Engineering an antibody Fv against a Myxococcus FHA domain-containing protein

The surface that this antibody covers on its target, an FHA domain-containing protein from Myxococcus, is made of several strands and their neighbouring loops. The strands carry hydrophobic and aromatic side chains alongside arginines, while the loops carry a histidine and several acidic residues.

Target sequence: MSQIAVHIEDTRTGQVETRYVDNLEARCSRETGIVIGSAEDCDIVLTSPDVCAHHARWYPGGYHRFVLLLDEDAVIHNSRGDPYRGGETLRVDHRPFQIGPFIISI

Starting Fv: VH: EVQLVQSGPEVKKPGASIKVSCRASGYTFTSHLITWVRQAPGQGLEWMGWIRPSDGDTNSAQKFQGRVTMTTDTSTSTAYMEVRSLRSDDTAVYYCARFGSGKGGGGSRSYWGQGTLVTVSS VL: DIVMTQSPLSLPVTLGQPASISCRSSRGPPNPFGRRLLNWFQQRPGQSPRRLIHNLDLRDSGVPDRFSGSGSRTDFTLKISRVEAEDVGVYYCMQAVGGTRTFGQGTKVEIK

Folding the sequences together gives this model.
């Protein structure tokens, strides 16, 4: 069973939450990835005015270590603080990225 | 509830300009792009461009660059789209739309104005 | 400039039967996952359009589960598993790769 621990820091409070996502290899090979957003049907639910309902699809495994921005209003900052917007892909590898007030890492 | 309400239909002569308004309500106006789409009678949808109200940035289809100006007034939550130098083939229904979803548990959806018929005839 | 080509342009359907609409882009996105930036819209007679599907296969809120999207790098499909009378209208794909958007020419769905 492949599982990944995802760390979520809320920069508003300083709290860090760890969530576990199962079936990583199947998700990446089937191109489903990990859906991140404020909608309750996301794999990782993040609640903030700066987080779109379906904000991003993240592929942290295999050779495909990208985040695809799903919503035209979505913004993600890479580990250097550079902004990426809807319709772009962001190569993250093992580095953290930021969605709204949330820093997401492995 | 999110609503986009557009200005009423207009008849224009060739060479004139038209400015269509799109008043938004029910959400934070500066948080979402406004997209403009037109549809000539009996024809398909044609993407014109978008504007980001938070900073005024725009992007438009190459066909419209130089003739189309998109602006917003954040104090009234209103987007505007102007087409200059109108021709008869600019006769269309013009829609504003918001494709980006906001926060909340309602999921993703698009919101469209009711459309504005612009008729260009001599 | 990306061109989006739909087929068929007119699709007569039988109530209760499946229907399928194809959309092809003139070129694939630089990143293979960029193909997921493909949307489907429905326009019923006399109405404003509405989005049905975004990101290749994600249904918008309130869209019945009889609608599904799928695709490869340049070939995309909207399926209606069991056509209902309310599904009459024109369906458009739209690719949103890069800073621009491009609609297909539309597929008119009519009941036989």
């Amino acid at each position: 069973m492949s599982q990944i621990a995802v760390h979520i820091e809320d920069t508003r409070t300083g709290q860090v939450e760890t969530r576990y996502v199962d079936n990583l290899e199947a998700r990446c090979s089937r191109e489903t990835g990990i859906v991140i957003g404020s909608a309750e049907d996301c794999d990782i639910v993040l609640t903030s005015p700066d987080v779109c309902a379906h904000h991003a699809r993240w592929y942290p495994g295999g050779y495909h270590r990208f985040v695809l921005l799903l919503d035209e209003d979505a913004v993600i900052h890479n580990s250097r603080g550079d902004p990426y917007r809807g319709g772009e892909t962001l190569r993250v590898d093992h580095r953290p990225f930021q969605i709204g007030p949330f820093i997401i890492s492995i | 509830e999110v609503q986009l309400v557009q200005s009423g239909p207009e008849v224009k002569k060739p060479g004139a300009s038209i400015k269509v308004s799109c008043r938004a309500s029910g959400y934070t106006f500066t948080s979402h792009l406004i997209t403009w789409v037109r549809q000539a009678p009996g024809q398909g949808l044609e993407w014109m461009g978008w504007i980001r109200p938070s900073d005024g940035d725009t992007n438009s289809a190459q066909k419209f660059q130089g003739r189309v100006t998109m602006t917003t007034d954040t104090s009234t939550s209103t987007a505007y789209m102007e087409v200059r130098s109108l021709r008869s083939d600019d006769t269309a229904v013009y829609y504003c739309a918001r494709f980006g979803s906001g926060k909340g548990g309602g999921g993703s959806r698009s919101y469209w104005g009711q459309g504005t018929l612009v008729t260009v005839s001599s | 400039d990306i061109v989006m080509t739909q087929s068929p342009l007119s699709l007569p359907v039988t109530l209760g039967q499946p229907a399928s609409i194809s959309c092809r882009s003139s070129r694939g996105p630089p990143n293979p996952f960029g193909r997921r930036l493909l949307n489907w819209f429905q326009q019923r007679p006399g109405q404003s359009p509405r989005r049905l599907i975004h990101n290749l296969d994600l249904r918008d809120s309130g869209v019945p589960d009889r609608f599904s999207g799928s695709g490869s790098r340049t070939d995309f499909t909207l399926k209606i598993s069991r056509v209902e009378a309310e599904d009459v209208g024109v369906y458009y794909c739209m690719q949103a790769v890069g800073g621009t958007r491009t609609f297909g020419q539309g597929t008119k769905v009519e009941i036989k």

All structures and binding outcomes described here come from computation, and none has been measured. Each chain is numbered sequentially, without an antibody numbering scheme. Binder residues are marked VH or VL, and unmarked residues belong to the target.

At the start, VH lies mainly against the target loop containing D71, E72 and D73, while VL reaches across E31, H54, R57, Y59 and L68. Each mutant is compared with the parent, meaning the best design so far.

1. VH S101M is predicted to weaken binding greatly. In the parent, this CDR-H3 serine hydrogen-bonds to D71 through both its backbone and its hydroxyl. Methionine is longer and has no hydroxyl, so it may be a poor fit beside the carboxylate. The mutant cannot be placed reliably on the target, leaving its own contacts unknown.

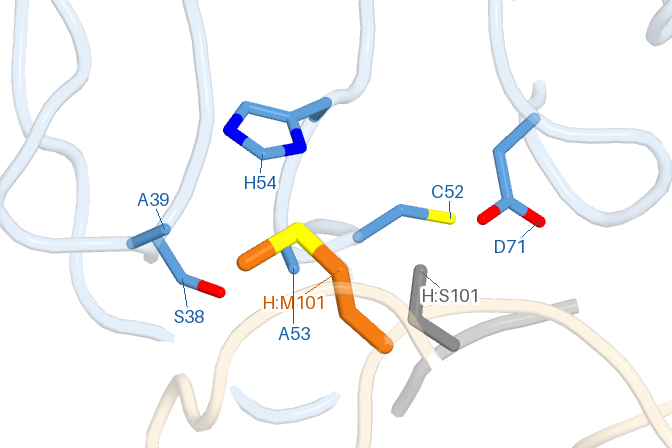
VH S101M laid onto the parent's pose, with the old side chain gray, the new one orange and target residues, including A53, H54 and D71, blue. These views use one predicted model apiece and draw its polar contacts as dashes; the text goes by what most predictions agree on, which may be fewer bonds.

2. VH L33K is predicted to improve binding. Like the leucine it replaces in CDR-H1, the lysine rests against E72 and hydrogen-bonds through its backbone to D73. These unchanged contacts do not explain the gain, although a positive charge plausibly suits such acidic neighbours. This mutant becomes the parent.

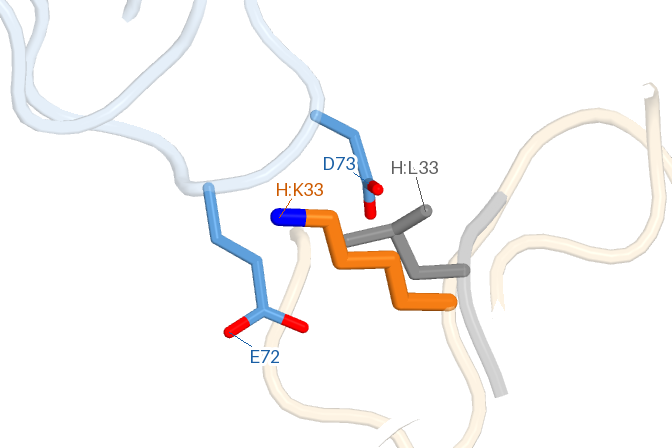
VH L33K beside target E72 and D73.

3. VH S108F is predicted to be very harmful. In the current parent, this CDR-H3 serine only grazes A53 and H54, whereas phenylalanine presses against both and against D71. More contact need not be favorable: the ring may crowd a polar site or shield the aspartate from water.

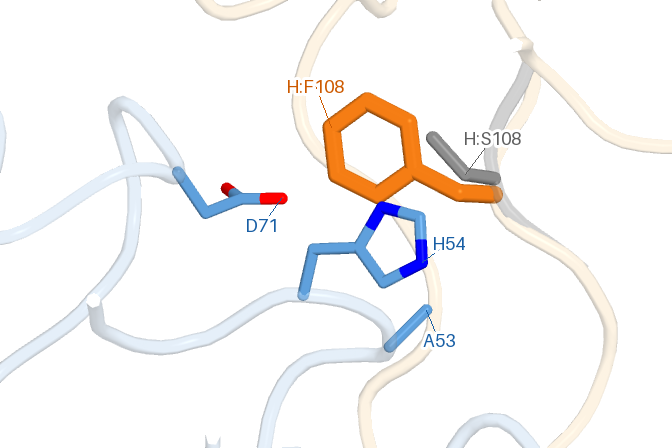
VH S108F with target A53, H54 and D71.

4. The VH R52L mutant is predicted to bind worse. The CDR-H2 arginine lies against R85 despite their like charges, and leucine makes no lasting target contact. Contacts appear elsewhere, with D50, V51 and R57, but VH K33 stops resting against E72. The lost packing may outweigh both these additions and any relief from repulsion.

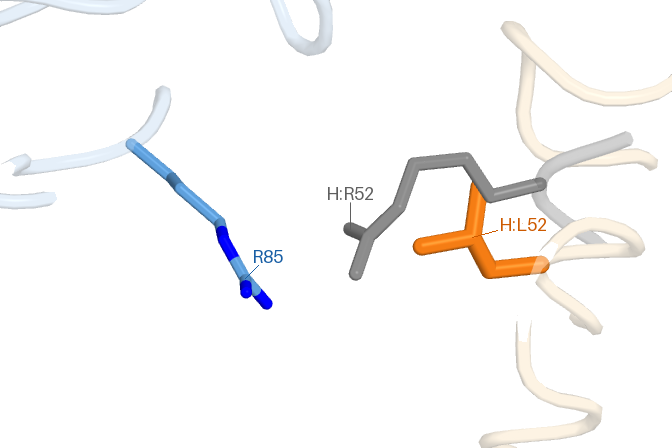
VH R52L and target R85.

5. VH G100Y/VL L58F is predicted to impair binding severely. In the parent, the CDR-H3 glycine lightly brushes D71, E72 and D73, and the CDR-L2 leucine sits against H54. No dependable bound arrangement emerges for the mutant. Tyrosine may be too bulky for the space beside the acidic loop, but the effects of the two substitutions cannot be separated.

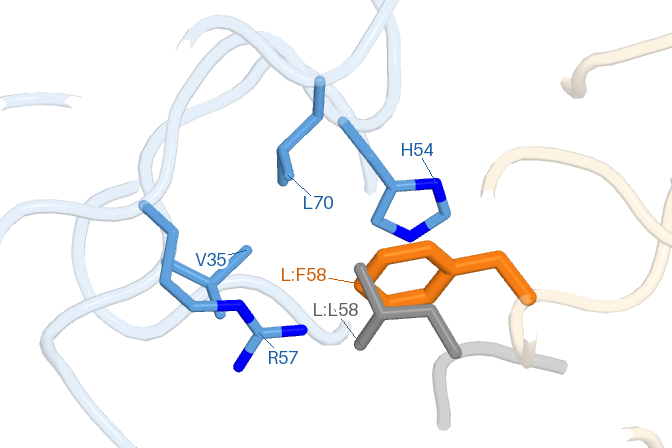
VL L58F near target V35, H54, R57 and L70.

6. VH G106D/VL L58F is predicted to weaken binding. Neither glycine nor aspartate at VH 106, in CDR-H3, keeps in contact with the target. The phenylalanine extends the leucine's contact with H54 to V35 and R57, while the framework residue VL H54 loses its packing against target H54. Aspartate could restrict the loop or add unwelcome negative charge, though neither substitution is tested alone.

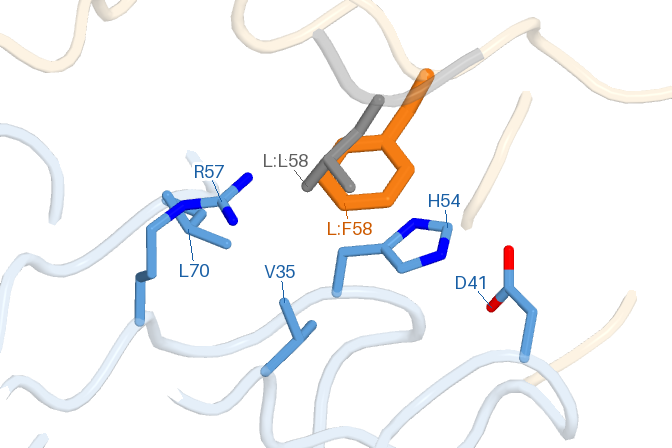
VL L58F among target V35, D41, H54, R57 and L70.

7. With VH S101F, the Fv is predicted to bind much worse. The parent's serine makes a backbone hydrogen bond to D71, and the mutant's position on the target is uncertain. Together with the methionine result, this suggests that a large hydrophobic side chain disturbs the close approach of CDR-H3 to D71.

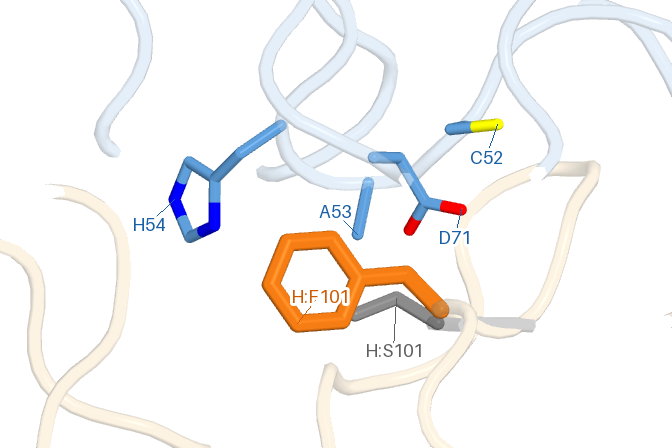
VH S101F with target C52, A53, H54 and D71.

8. VH F99S is predicted to weaken binding sharply. This CDR-H3 phenylalanine has only marginal contact with E72, too little to explain the loss, and the serine mutant yields no trustworthy complex. Because the ring sits at the base of the loop, it may support the shape of the binding site itself.

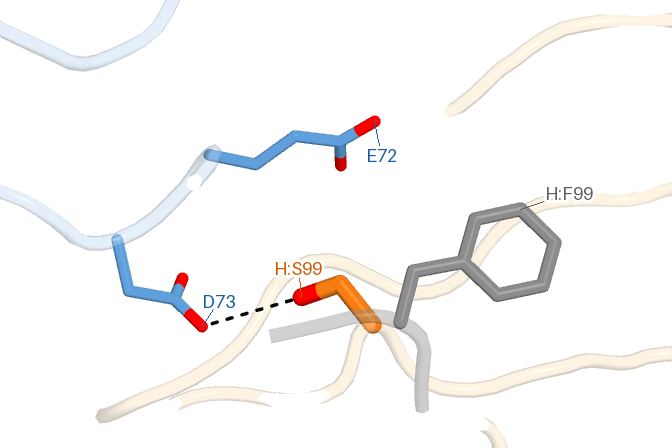
VH F99S near target E72 and D73.

9. VH F99Y/K103V is predicted to be strongly harmful. In the parent's CDR-H3, VH F99 skims E72, while VH K103 lies against C52 and hydrogen-bonds to the backbone of D73. The mutant's contacts cannot be assigned with confidence. Valine lacks the reach and charge of lysine, and tyrosine adds a hydroxyl that needs room, so either could be responsible.

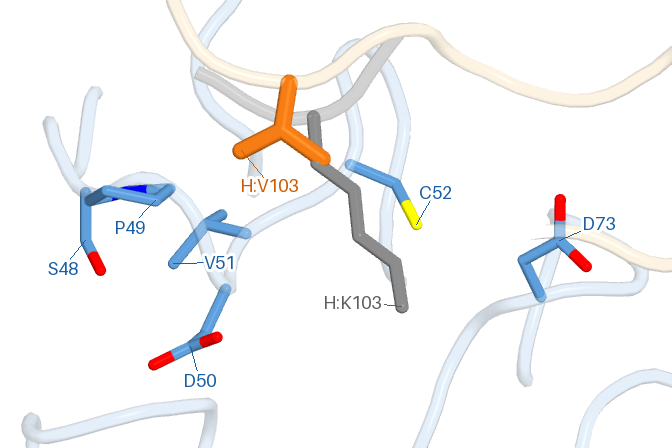
VH K103V with target P49, D50, C52 and D73.

10. VH K33S is predicted to impair binding greatly. The parent's lysine lies along E72 and bonds through its backbone to D73, but the serine mutant has no reliable placement. Serine could in principle keep a backbone bond, so the loss points to the length or charge of the side chain.

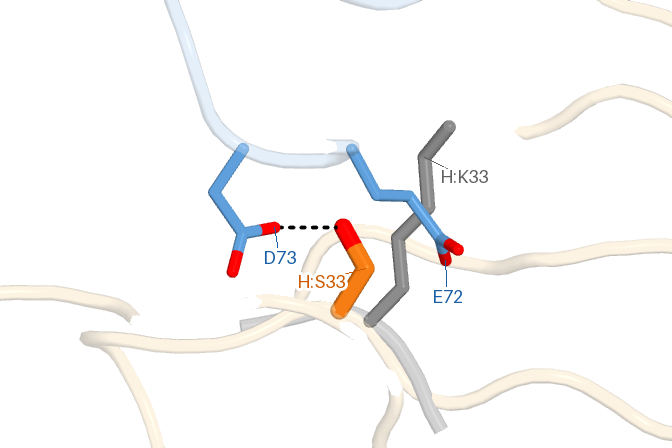
VH K33S beside target E72 and D73.

11. VL A96R is predicted to strengthen binding. The CDR-L3 alanine has no persistent target contact, whereas arginine forms a salt bridge with E72 and a hydrogen bond to the backbone of L70. VH K33 also gains a salt bridge with E72 and a hydrogen bond to its backbone, and VH S101 gains a hydrogen bond to the backbone of A53. The arginine thus appears to help seat the acidic loop between VH and VL. It is carried forward with VH L33K.

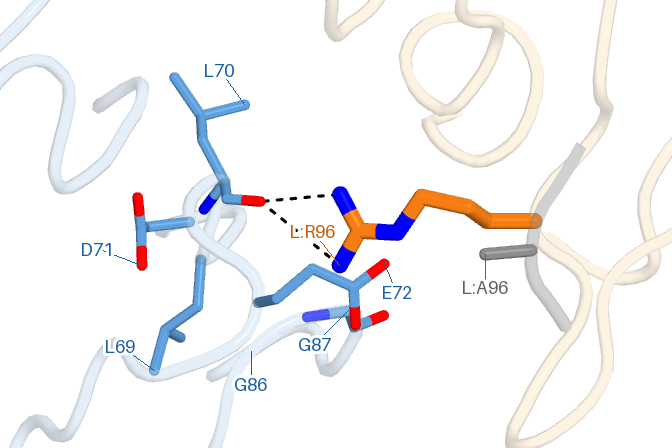
VL A96R with target L69, L70, D71 and E72.

12. VH S101M, now made in the parent carrying VH K33 and VL R96, is predicted to be harmful. Methionine keeps the backbone bond to D71, but trades the serine's side-chain hydrogen bonds to A53 and D71 for packing against A53, H54 and D71. Neighbouring CDR-H3 residues gain hydrogen bonds, yet VH H32 loses its bond to D73, and packing is lost between VH K33 and E72 and between VH K103 and P49. A small polar residue again seems the better fit.

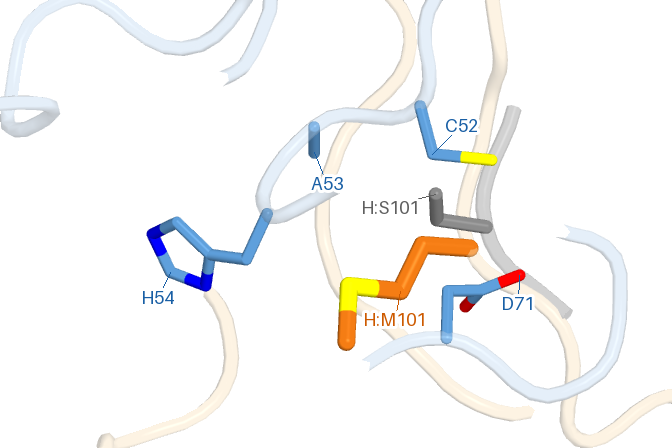
VH S101M among target C52, A53, H54 and D71.

13. The VH F99Y/VL R96K mutant is predicted to bind far worse. Tyrosine rests against E72, as phenylalanine does in this parent. Lysine preserves the salt bridge with E72 but loses the hydrogen bond to the L70 backbone, perhaps because it cannot span both partners as a guanidinium group can. Tyrosine is also present in mutant 9, however, so the loss cannot be assigned to lysine alone.

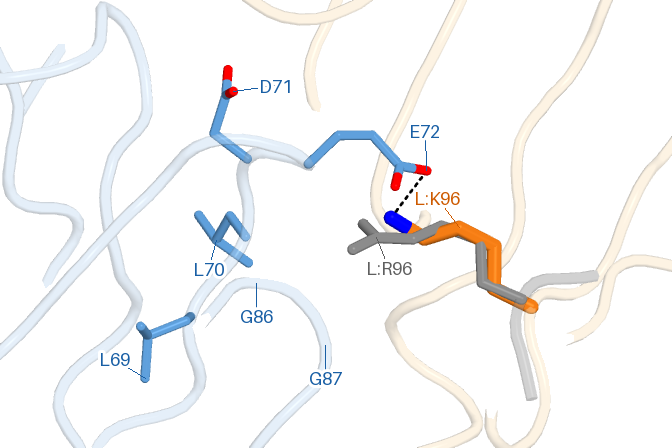
VL R96K with target L69, L70, D71 and E72.

14. VH K33G is predicted to weaken binding substantially. Glycine retains the backbone bond to D73 but gives up the salt bridge, hydrogen bond and packing with E72. Packing also disappears between VH F99 and E72 and between VH R52 and R85. As with serine, the likely lesson is that this position needs a long side chain.

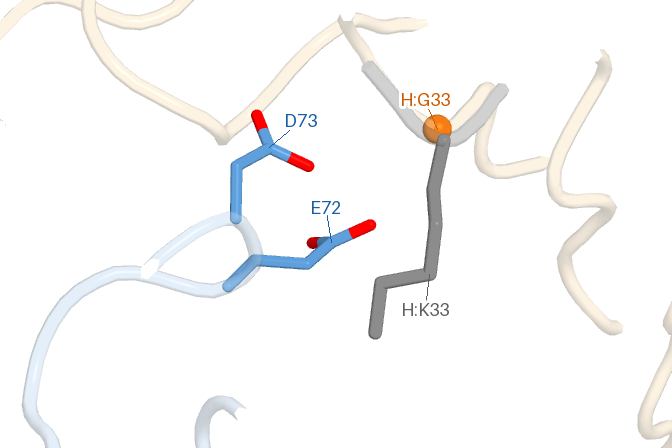
VH K33G beside target E72 and D73.

15. VL F33L/R101E is predicted to impair binding. In CDR-L1, leucine keeps the phenylalanine's contacts with R30, Y59 and F66 but misses L68. In CDR-L3, glutamate replaces a salt bridge to E72 with a like-charge encounter. VH K33 also loses its salt bridge and hydrogen bond to E72, and VL N55 its backbone bond to R57. Repulsion is a plausible cause, though reduced hydrophobic contact may contribute.

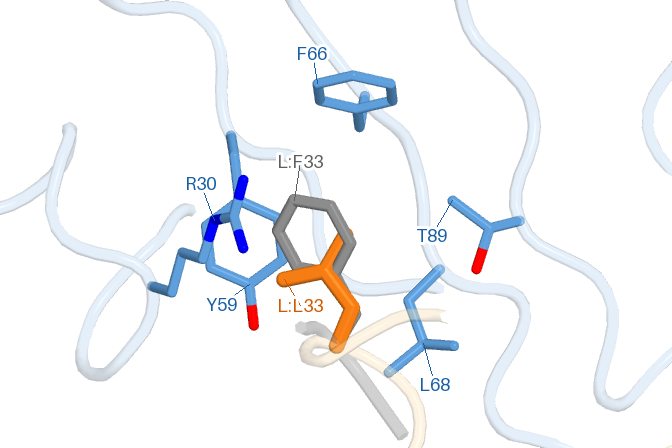
VL F33L with target R30, Y59, F66, L68 and T89.

16. VL R35K/L58F is predicted to be helpful. The CDR-L1 lysine maintains the arginine's salt bridge with E31, and phenylalanine adds V35 to the leucine's contacts with H54 and R57. The broader packing may offset losses nearby: VL H54 no longer packs against target H54, and R57 loses its hydrogen bond with VL N55 and its salt bridge with VL D57. VL L58F also occurs in mutants 5 and 6 and is never tested alone, so the credit belongs to the pair. Both substitutions are kept.

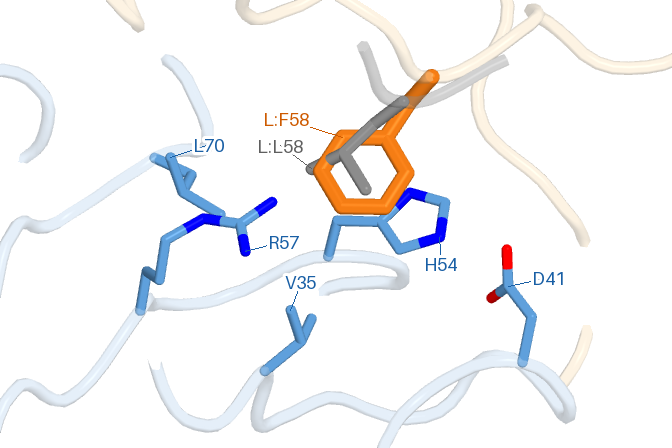
VL L58F with target V35, D41, H54, R57 and L70.

The best design overall combines VH L33K with VL R35K/L58F/A96R. It is predicted to bind far better than the starting Fv, and its interface is modelled with confidence.

Final Fv: VH: EVQLVQSGPEVKKPGASIKVSCRASGYTFTSHKITWVRQAPGQGLEWMGWIRPSDGDTNSAQKFQGRVTMTTDTSTSTAYMEVRSLRSDDTAVYYCARFGSGKGGGGSRSYWGQGTLVTVSS VL: DIVMTQSPLSLPVTLGQPASISCRSSRGPPNPFGKRLLNWFQQRPGQSPRRLIHNLDFRDSGVPDRFSGSGSRTDFTLKISRVEAEDVGVYYCMQRVGGTRTFGQGTKVEIK

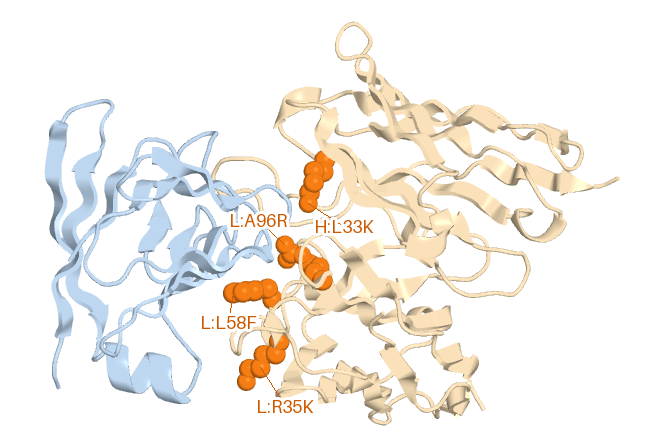
The whole final complex, with the target pale blue, the binder pale orange and the side chains that differ from the start as orange spheres.

Against this target, the predictions favor long, positively charged side chains around E72, supplied by VH K33, VL R96 and VL R101. They also favor keeping phenylalanine at VH 99, a small hydrogen-bonding serine at VH 101 beside D71, a small residue at VH 108 and arginine at VH 52, despite the nearby R85. Across the rest of the site, the preferred design sets VL F33 against Y59, F66 and L68, VL F58 against V35, H54 and R57, and a basic residue at VL 35 opposite E31. The evidence for these three positions, as for VL 101, comes only from paired substitutions.

The predictions disfavor bulky hydrophobic residues at VH 101 and VH 108, short side chains at VH 33, and loss of the ring at VH 99. More tentatively, they argue against tyrosine at VH 99 or VH 100 and against negative charge facing E72.